# Editing a minibinder against leucine-responsive regulatory protein

The target was leucine-responsive regulatory protein from Alphaproteobacteria.

Target sequence: MKLDSLDLKILCALQTDGRITKLKLAEAVNLSPSACFERMRRLEQQGLITGYHADVDLRKLMRASFIFVEVTLKTHRRVDFERFEQHINAVPEVLECYAIGGGVDYILKMVATDIAHYQEEIDALLEADIGIDRYFTYIVTKPVKRSLEYPVRDLLARE

Starting binder sequence: MKIVYEVKEVKTKRRTLVRVFAAPEGKSADEDGVFQIADLPVKEGQTVEEVAEIAIKELKERQ

Modelled complex:
């Protein structure tokens, strides 16, 4: 997929403010509103922009902990991975799950109101018979940085 | 910071695990100090104590 400089400006602006008005976005990238809208629509239709979401500060609403979990499965057949992944996709407290290389099969990001809540969730996963051998859990003590913005121009400039 | 390790035996319908909590000195497993947990299965031929030593060693190596 090839993007020109105006497409990149639109993409970057939307990453910063997904509720930017069509008028303000067009002004920011020096396009007419109709031309800007057509470029936005194309980026969406091509699947580069997958959606728009509120970024919620959960800790202003409630006490919450974010937790990273390294998971190793007992066996490593295709059906073992499929069984685990199918279950994990249905667990609301699991926000992210990544298959990774090395001596660990998955990294999860989870959310819980406290350590007791997290222990209930992990115990439920252990009881679900989804092939888990062992866990290693890292509780976030300080969220230092979380960016929703990819540095697209910088990444594209590398050769 | 001095880290203390608390060990619990966890029994499920299917197996026994050792759960080890890492926290700063002066905290317990149920307090706001916990920052790492290891859950390791107790396999045939192992004791809970042997698995706890393994889990603590692995947590220390991850420090």
């Amino acid at each position: 997929m090839k993007l020109d400089s105006l497409d990149l400006k639109i993409l970057c602006a939307l990453q910063t403010d997904g509720r930017i008005t069509k008028l303000k976005l067009a002004e920011a990238v020096n396009l007419s509103p109709s031309a800007c809208f057509e470029r936005m629509r194309r980026l969406e239709q091509q699947g580069l922009i997958t959606g728009y979401h509120a970024d919620v500060d959960l800790r202003k609403l409630m006490r919450a902990s974010f937790i990273f979990v390294e998971v190793t499965l007992k066996t490593h057949r295709r059906v073992d991975f499929e069984r685990f992944e199918q279950h994990i996709n249905a667990v609301p407290e699991v926000l992210e799950c990544y298959a990774i290389g090395g001596g660990v099969d998955y990294i999860l990001k989870m959310v819980a109101t406290d350590i007791a809540h997290y222990q209930e969730e992990i115990d439920a996963l252990l009881e679900a018979d989804i092939g888990i051998d062992r866990y290693f859990t890292y509780i976030v003590t300080k969220p230092v940085k979380r960016s929703l913005e990819y540095p697209v121009r910088d990444l594209l400039a590398r050769e | 910071m001095k880290i203390v390790y608390e060990v619990k035996e966890v029994k499920t319908k299917r197996r026994t695990l050792v759960r080890v909590f890492a926290a700063p000195e002066g905290k317990s497993a149920d307090e706001d100090g916990v920052f790492q947990i290891a859950d390791l299965p107790v396999k045939e031929g192992q004791t809970v104590e042997e698995v706890a030593e393994i889990a603590i060693k692995e947590l220390k190596e991850r420090q």

Every structure and effect reported here came from a computed prediction rather than a measurement.

## Around target Y135 and F136

Round 1 tried A38Q. Once it was introduced, the design became a weaker binder in the prediction. Binder A38, on the third strand, had rested against the ring of target F136, and with glutamine there the binder could not be placed reliably. A methyl group fits close to an aromatic ring, so the longer, polar side chain may have lacked room. The starting design remained the reference, meaning the best design so far.

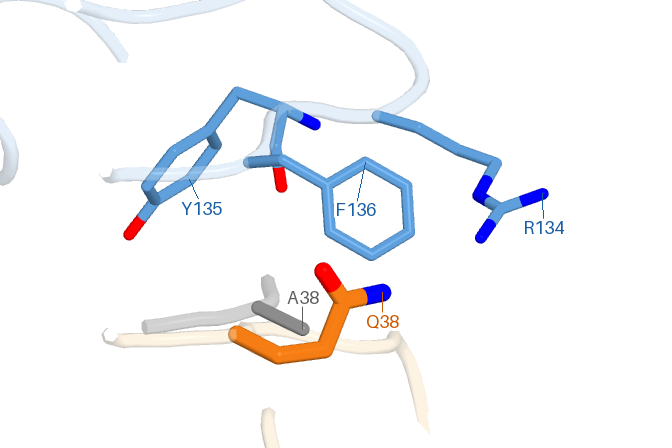
Binder edit A38Q near target R134, Y135 and F136, with the old side chain in gray, the new one in orange and target residues in blue. Each close-up shows one of several predicted models, with close polar atoms joined by dashes; a bond that most other predictions lack is treated as absent in the text.

Round 2 combined D39N and R62M, and with both the modelled complex seemed much more loosely bound. Binder D39 had shared a backbone hydrogen bond with target Y135. Binder R62, on the helix, had formed a salt bridge with target E70, leaned on F136 and hydrogen-bonded to Y138. Methionine cannot replace those polar interactions, but no dependable arrangement emerged, and the loss could not be assigned to either edit. Both were dropped.

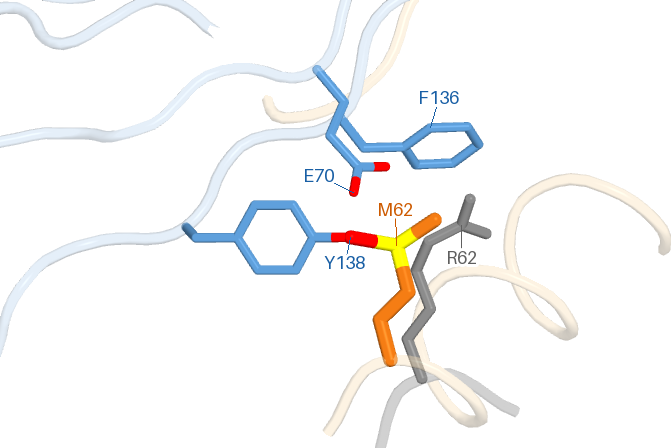
Binder edit R62M with target E70, F136 and Y138.

In round 3, D39Q, when placed in the reference, shifted predicted binding unfavorably and was discarded. The bond from binder position 39 to target Y135 used backbone atoms, which glutamine also has. The extra length or lost charge may therefore have mattered, though the new complex was too uncertain to show how.

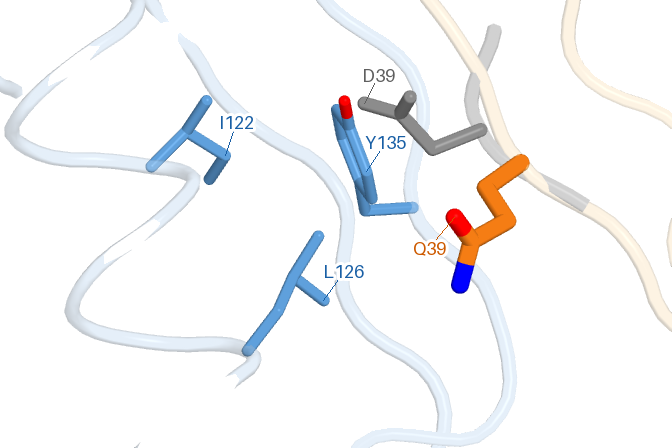
Binder edit D39Q with target I122, L126 and Y135.

## The second strand opposite target Q119

Round 4 tested F21L, and predicted affinity improved over the reference. Binder F21, on the second strand, had lain against Q119 in a target helix, whereas leucine only grazed target I115 and Q119. Elsewhere, binder K8 gained a hydrogen bond to target Q119, binder T12 met target L126, and binder D39 added a hydrogen bond to target Y135. Removing the bulky ring plausibly let the surrounding surfaces settle together. F21L was carried forward.

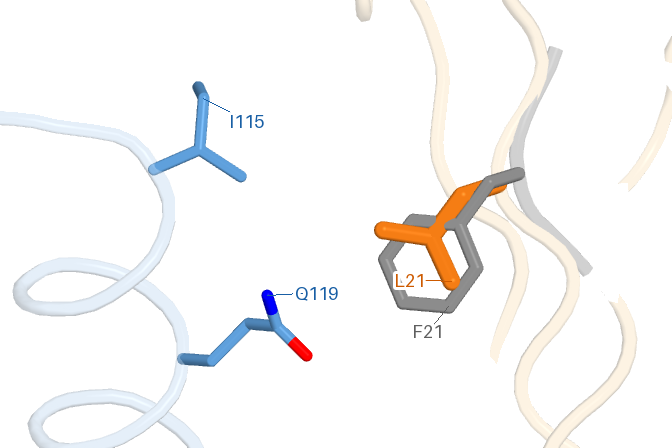
Binder edit F21L with target I115 and Q119.

## The paired strands and their flanks

Round 5 introduced A38E, after which the design was expected to be a far weaker binder. The contact between binder A38 and target F136 gave way to a complex with no trustworthy placement. Glutamate is about as long as glutamine and would also bring a charge against a nonpolar ring, so crowding and the cost of shedding water were both reasonable suspects. Alanine stayed.

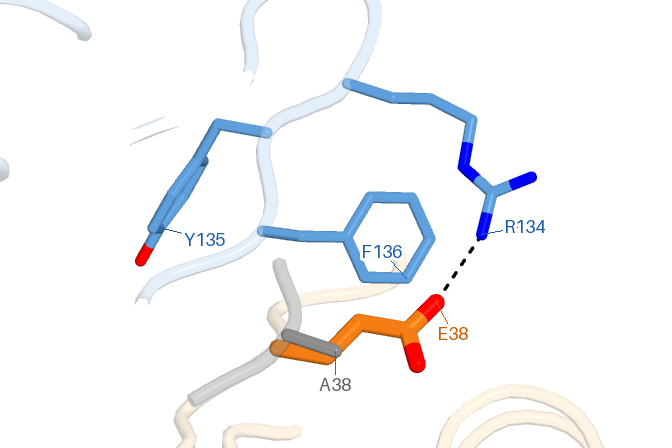
Binder edit A38E with target R134, Y135 and F136.

With I37T in round 6, the modelled complex seemed about as tightly bound as the reference. Binder I37, on the third strand, had nestled against target Y118 and T137 while pairing with the T137 backbone. Threonine kept the pairing and exchanged the packing for further hydrogen bonding to T137, while binder E31 reached target I115. The gains and losses apparently balanced, and the edit was not kept.

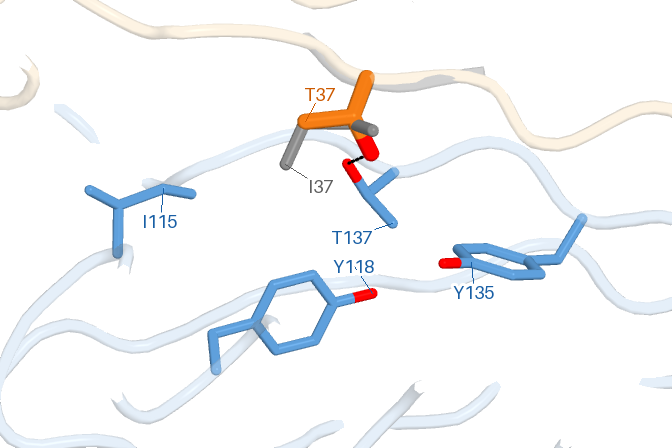
Binder edit I37T with target I115, Y118, Y135 and T137.

Round 7 placed R62L in the reference, which moved computed binding in an unfavorable direction. Leucine on the binder helix still touched target F136 and Y138, but it gave up the salt bridge to E70 and the hydrogen bond to Y138. This suggested that covering the rings was only part of arginine's job and that its charged tip also contributed. R62 was retained.

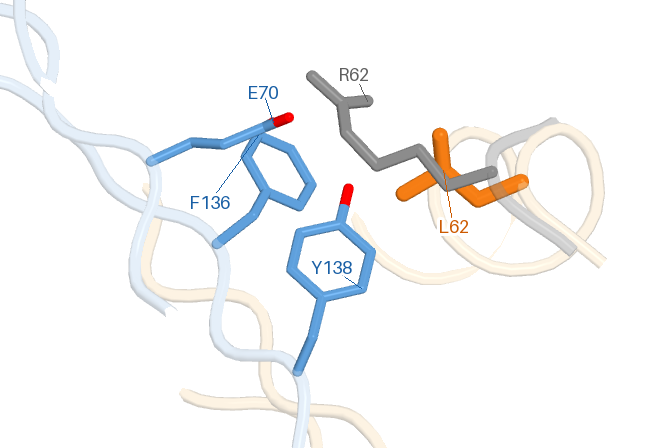
Binder edit R62L with target E70, F136 and Y138.

For L21W in round 8, predicted affinity declined from the reference. Where binder L21 had made only glancing contact, tryptophan pressed against target Q119, much as phenylalanine had. The links from binder K8 to target Q119 and from binder T12 to target L126 disappeared. Both aromatic residues thus seemed to make their own contact at the expense of others, and leucine stayed.

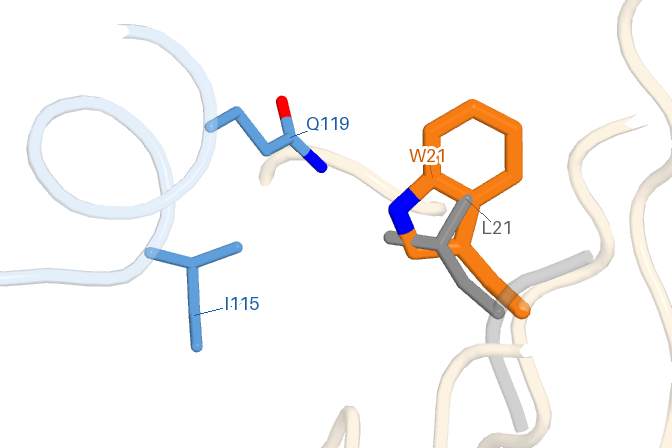
Binder edit L21W with target I115 and Q119.

Once F35S and I37L went in together in round 9, the design became a much weaker predicted binder. Binder F35 had paired with the backbone of target I139, and binder I37 with that of target T137, beside Y118. No reliable complex remained to inspect. Serine and leucine generally favor strands less than the residues they replaced, so the pairing may have suffered, but their effects could not be separated. Neither was kept.

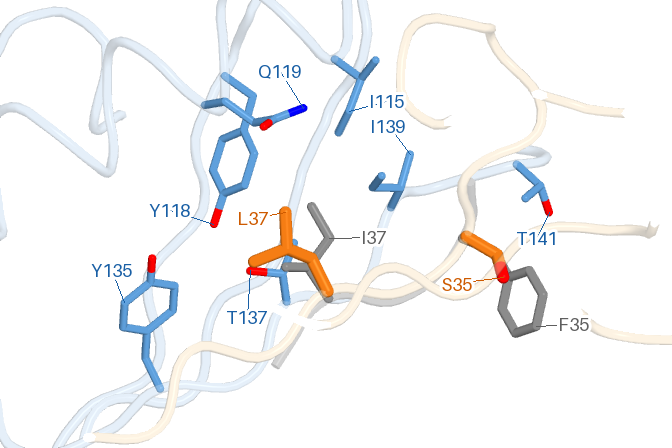
Binder edits F35S and I37L with target I115, Y118, Q119, Y135, T137, I139 and T141.

With L40T in round 10, the computed complex seemed far more loosely bound, and the edit was rejected. Binder L40, further along the third strand, had lain against target R134 and F136. Threonine merely brushed R134 and no longer reached F136. It was probably too short and polar to cover the ring and the hydrocarbon stem of the arginine.

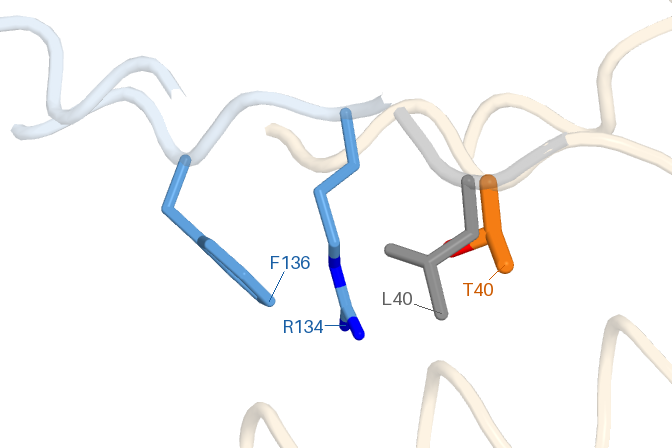
Binder edit L40T with target R134 and F136.

In round 11, putting D39V into the reference shifted modelled binding unfavorably. Valine preserved the backbone pairing and packing with target Y135 but lost aspartate's additional hydrogen bond to it. Binder K8 also let go of target Q119, and binder T12 of target L126. Although valine suits strands, this site appeared to prefer a short polar side chain. D39 stayed in the reference.

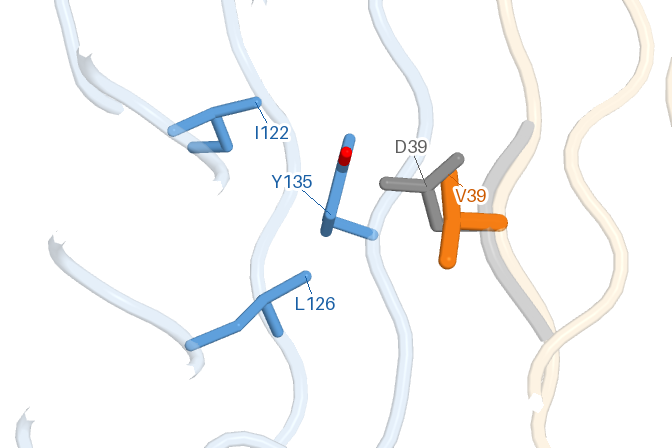
Binder edit D39V with target I122, L126 and Y135.

## The loop beside target R63

Round 12 tested D32W, and predicted affinity showed no real departure from the reference. Binder D32, in the loop before the third strand, had formed a salt bridge with target R63. Tryptophan instead spread across target S65, I67, A112, T113, D114, I115 and I139, and binder V34 gained contact with target I139. The broad new surface may only have repaid the lost charge pair. The edit was not carried forward.

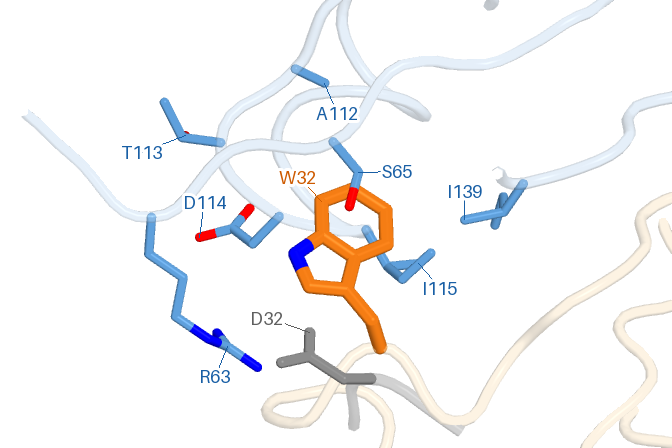
Binder edit D32W with target R63, S65, A112, T113, D114, I115 and I139.

## The second strand along the target helix

Once L17Y was introduced in round 13, the design became a tighter binder in the prediction. Binder L17 had sat against target L126. Tyrosine kept that contact and added a hydrogen bond to the backbone of target I132, in a loop. Binder E31 also gained contacts with target I115 and Q119, while binder R15 lost its bond to the target D133 backbone and binder L40 left target R134. The likely benefit was a ring that covered the leucine while carrying a hydroxyl to a polar partner. L17Y joined F21L in the reference.

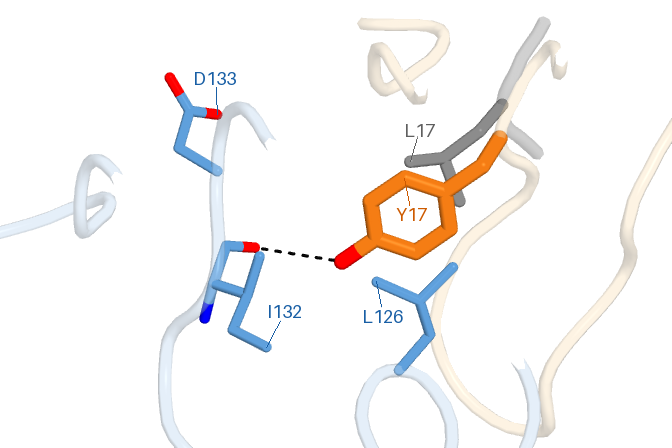
Binder edit L17Y with target L126, I132 and D133.

Round 14 paired R19K with L21A, and the modelled complex seemed much more loosely bound. Lysine preserved binder R19's salt bridge to target D123 but not its packing against Q119 and I122. Alanine lost binder L21's light touch on target I115 and Q119. Binder K8, T12 and E31 also lost contacts with that helix, although binder Q36 gained one with target Y138. Trimming both side chains may have left this face underfilled, with neither edit isolated as the cause. Both were dropped.

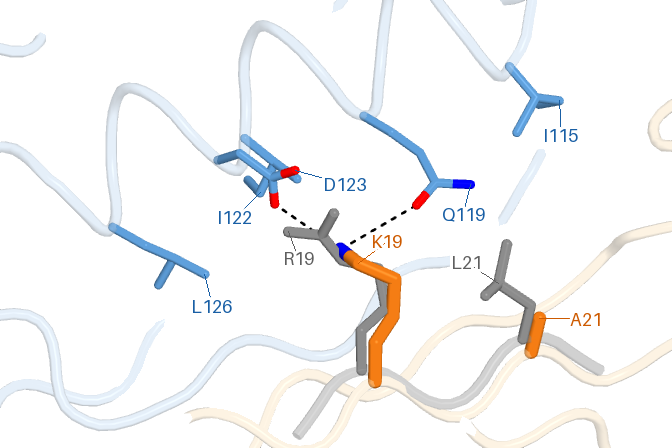
Binder edits R19K and L21A with target I115, Q119, I122, D123 and L126.

## The third strand along target Y135 to I139

In round 15, F35S alone, when placed in the reference, shifted predicted binding unfavorably and was discarded. The backbone bond from binder position 35 to target I139 survived, so the direct contact did not explain the result. Binder E31 did lose its contacts with target I115 and Q119, hinting that phenylalanine helped hold the strand and preceding loop in shape.

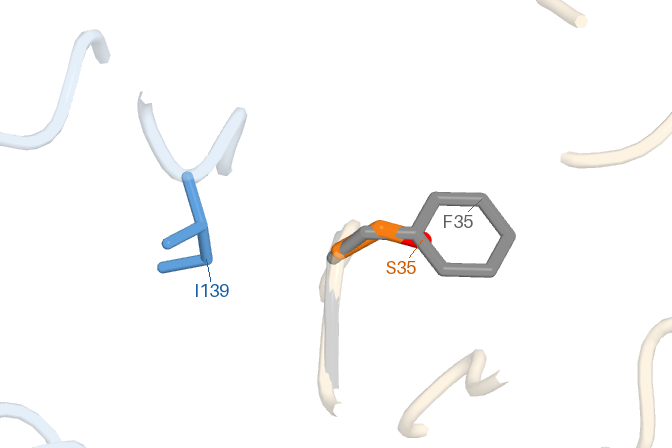
Binder edit F35S with target I139.

For A38S in round 16, computed affinity fell far below the reference. Serine still met target F136, but binder L40 lost that ring, binder R62 stopped packing against target Y138, and binder E31 left target I115. New contacts from binder R19 to target Q119 and binder L40 to target R134 did not compensate. Since serine is small, polarity offered a better common explanation than bulk alone for the results at position 38. Alanine was retained.

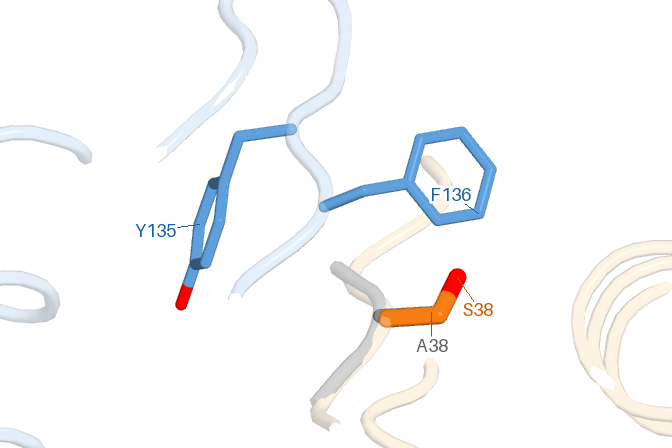
Binder edit A38S with target Y135 and F136.

Round 17 introduced Q36M and D39N, and the design became a tighter predicted binder. Binder Q36 had only skimmed target T137, Y138 and I139, whereas methionine settled against Y138, a natural partner for its flexible, sulfur-containing chain. Binder N39 kept the backbone bond to target Y135 and lay against that residue, where D39 had most recently touched target L126. Binder R19 gained a hydrogen bond to target Q119. Meanwhile, binder E31 lost target I115 and Q119, and binder K43 lost a salt bridge to target D133. Closer packing on the tyrosines may have helped, but the credit belonged to the pair, and both edits were kept.

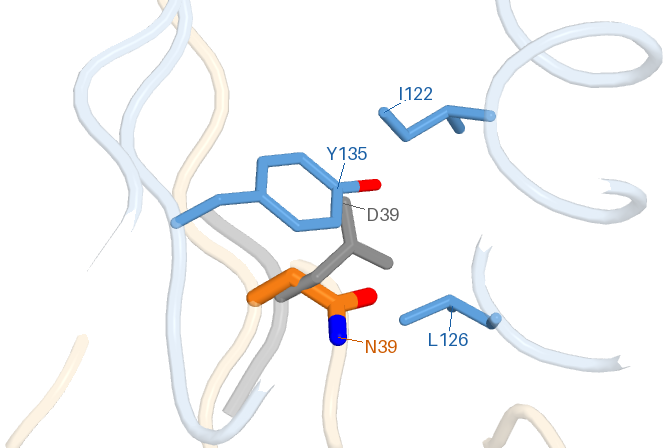
Binder edit D39N with target I122, L126 and Y135.

## The whole interface

The best design carried L17Y, F21L, Q36M and D39N. Its predicted binding was far better than that of the starting design, and its interface was modelled with confidence.

Final binder sequence: MKIVYEVKEVKTKRRTYVRVLAAPEGKSADEDGVFMIANLPVKEGQTVEEVAEIAIKELKERQ

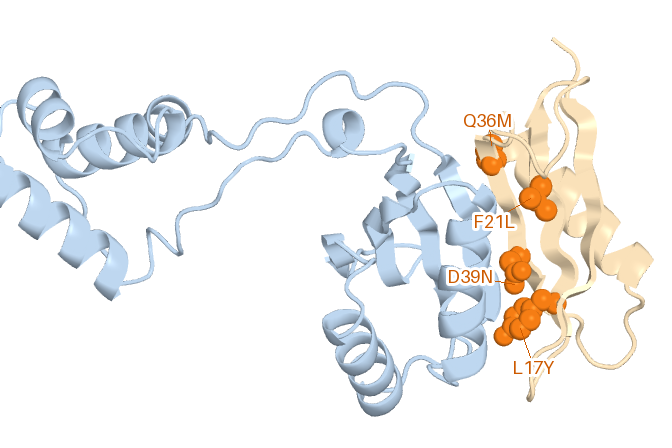
The final complex, with the target in pale blue, the binder in pale orange and side chains that differ from the start as orange spheres.

The predictions favored a binder strand whose positions 35, 37 and 39 paired with the backbone of target I139, T137 and Y135. Around target F136, they favored a small nonpolar residue at binder position 38, a larger one at 40, and arginine at 62, which also reached target E70 and Y138. Phenylalanine outperformed serine at binder position 35, and 37 accepted either isoleucine or threonine, both branched near the backbone. Methionine at 36 and the short, polar asparagine at 39 were favored together.

Facing the target helix, the preferred binder residues were tyrosine at 17, for packing plus a hydrogen bond, and medium-sized leucine at 21. Binder R19 supplied a salt bridge to target D123. Binder R14, R15 and E58 paired with target D129, D133 and R134, respectively, though no edit tested them.

The binder changes to avoid, according to the predictions, were polar residues at 38 or 40, glutamine or valine at 39, aromatic rings at 21, a purely nonpolar residue at 62, and shrinking 19 and 21 together.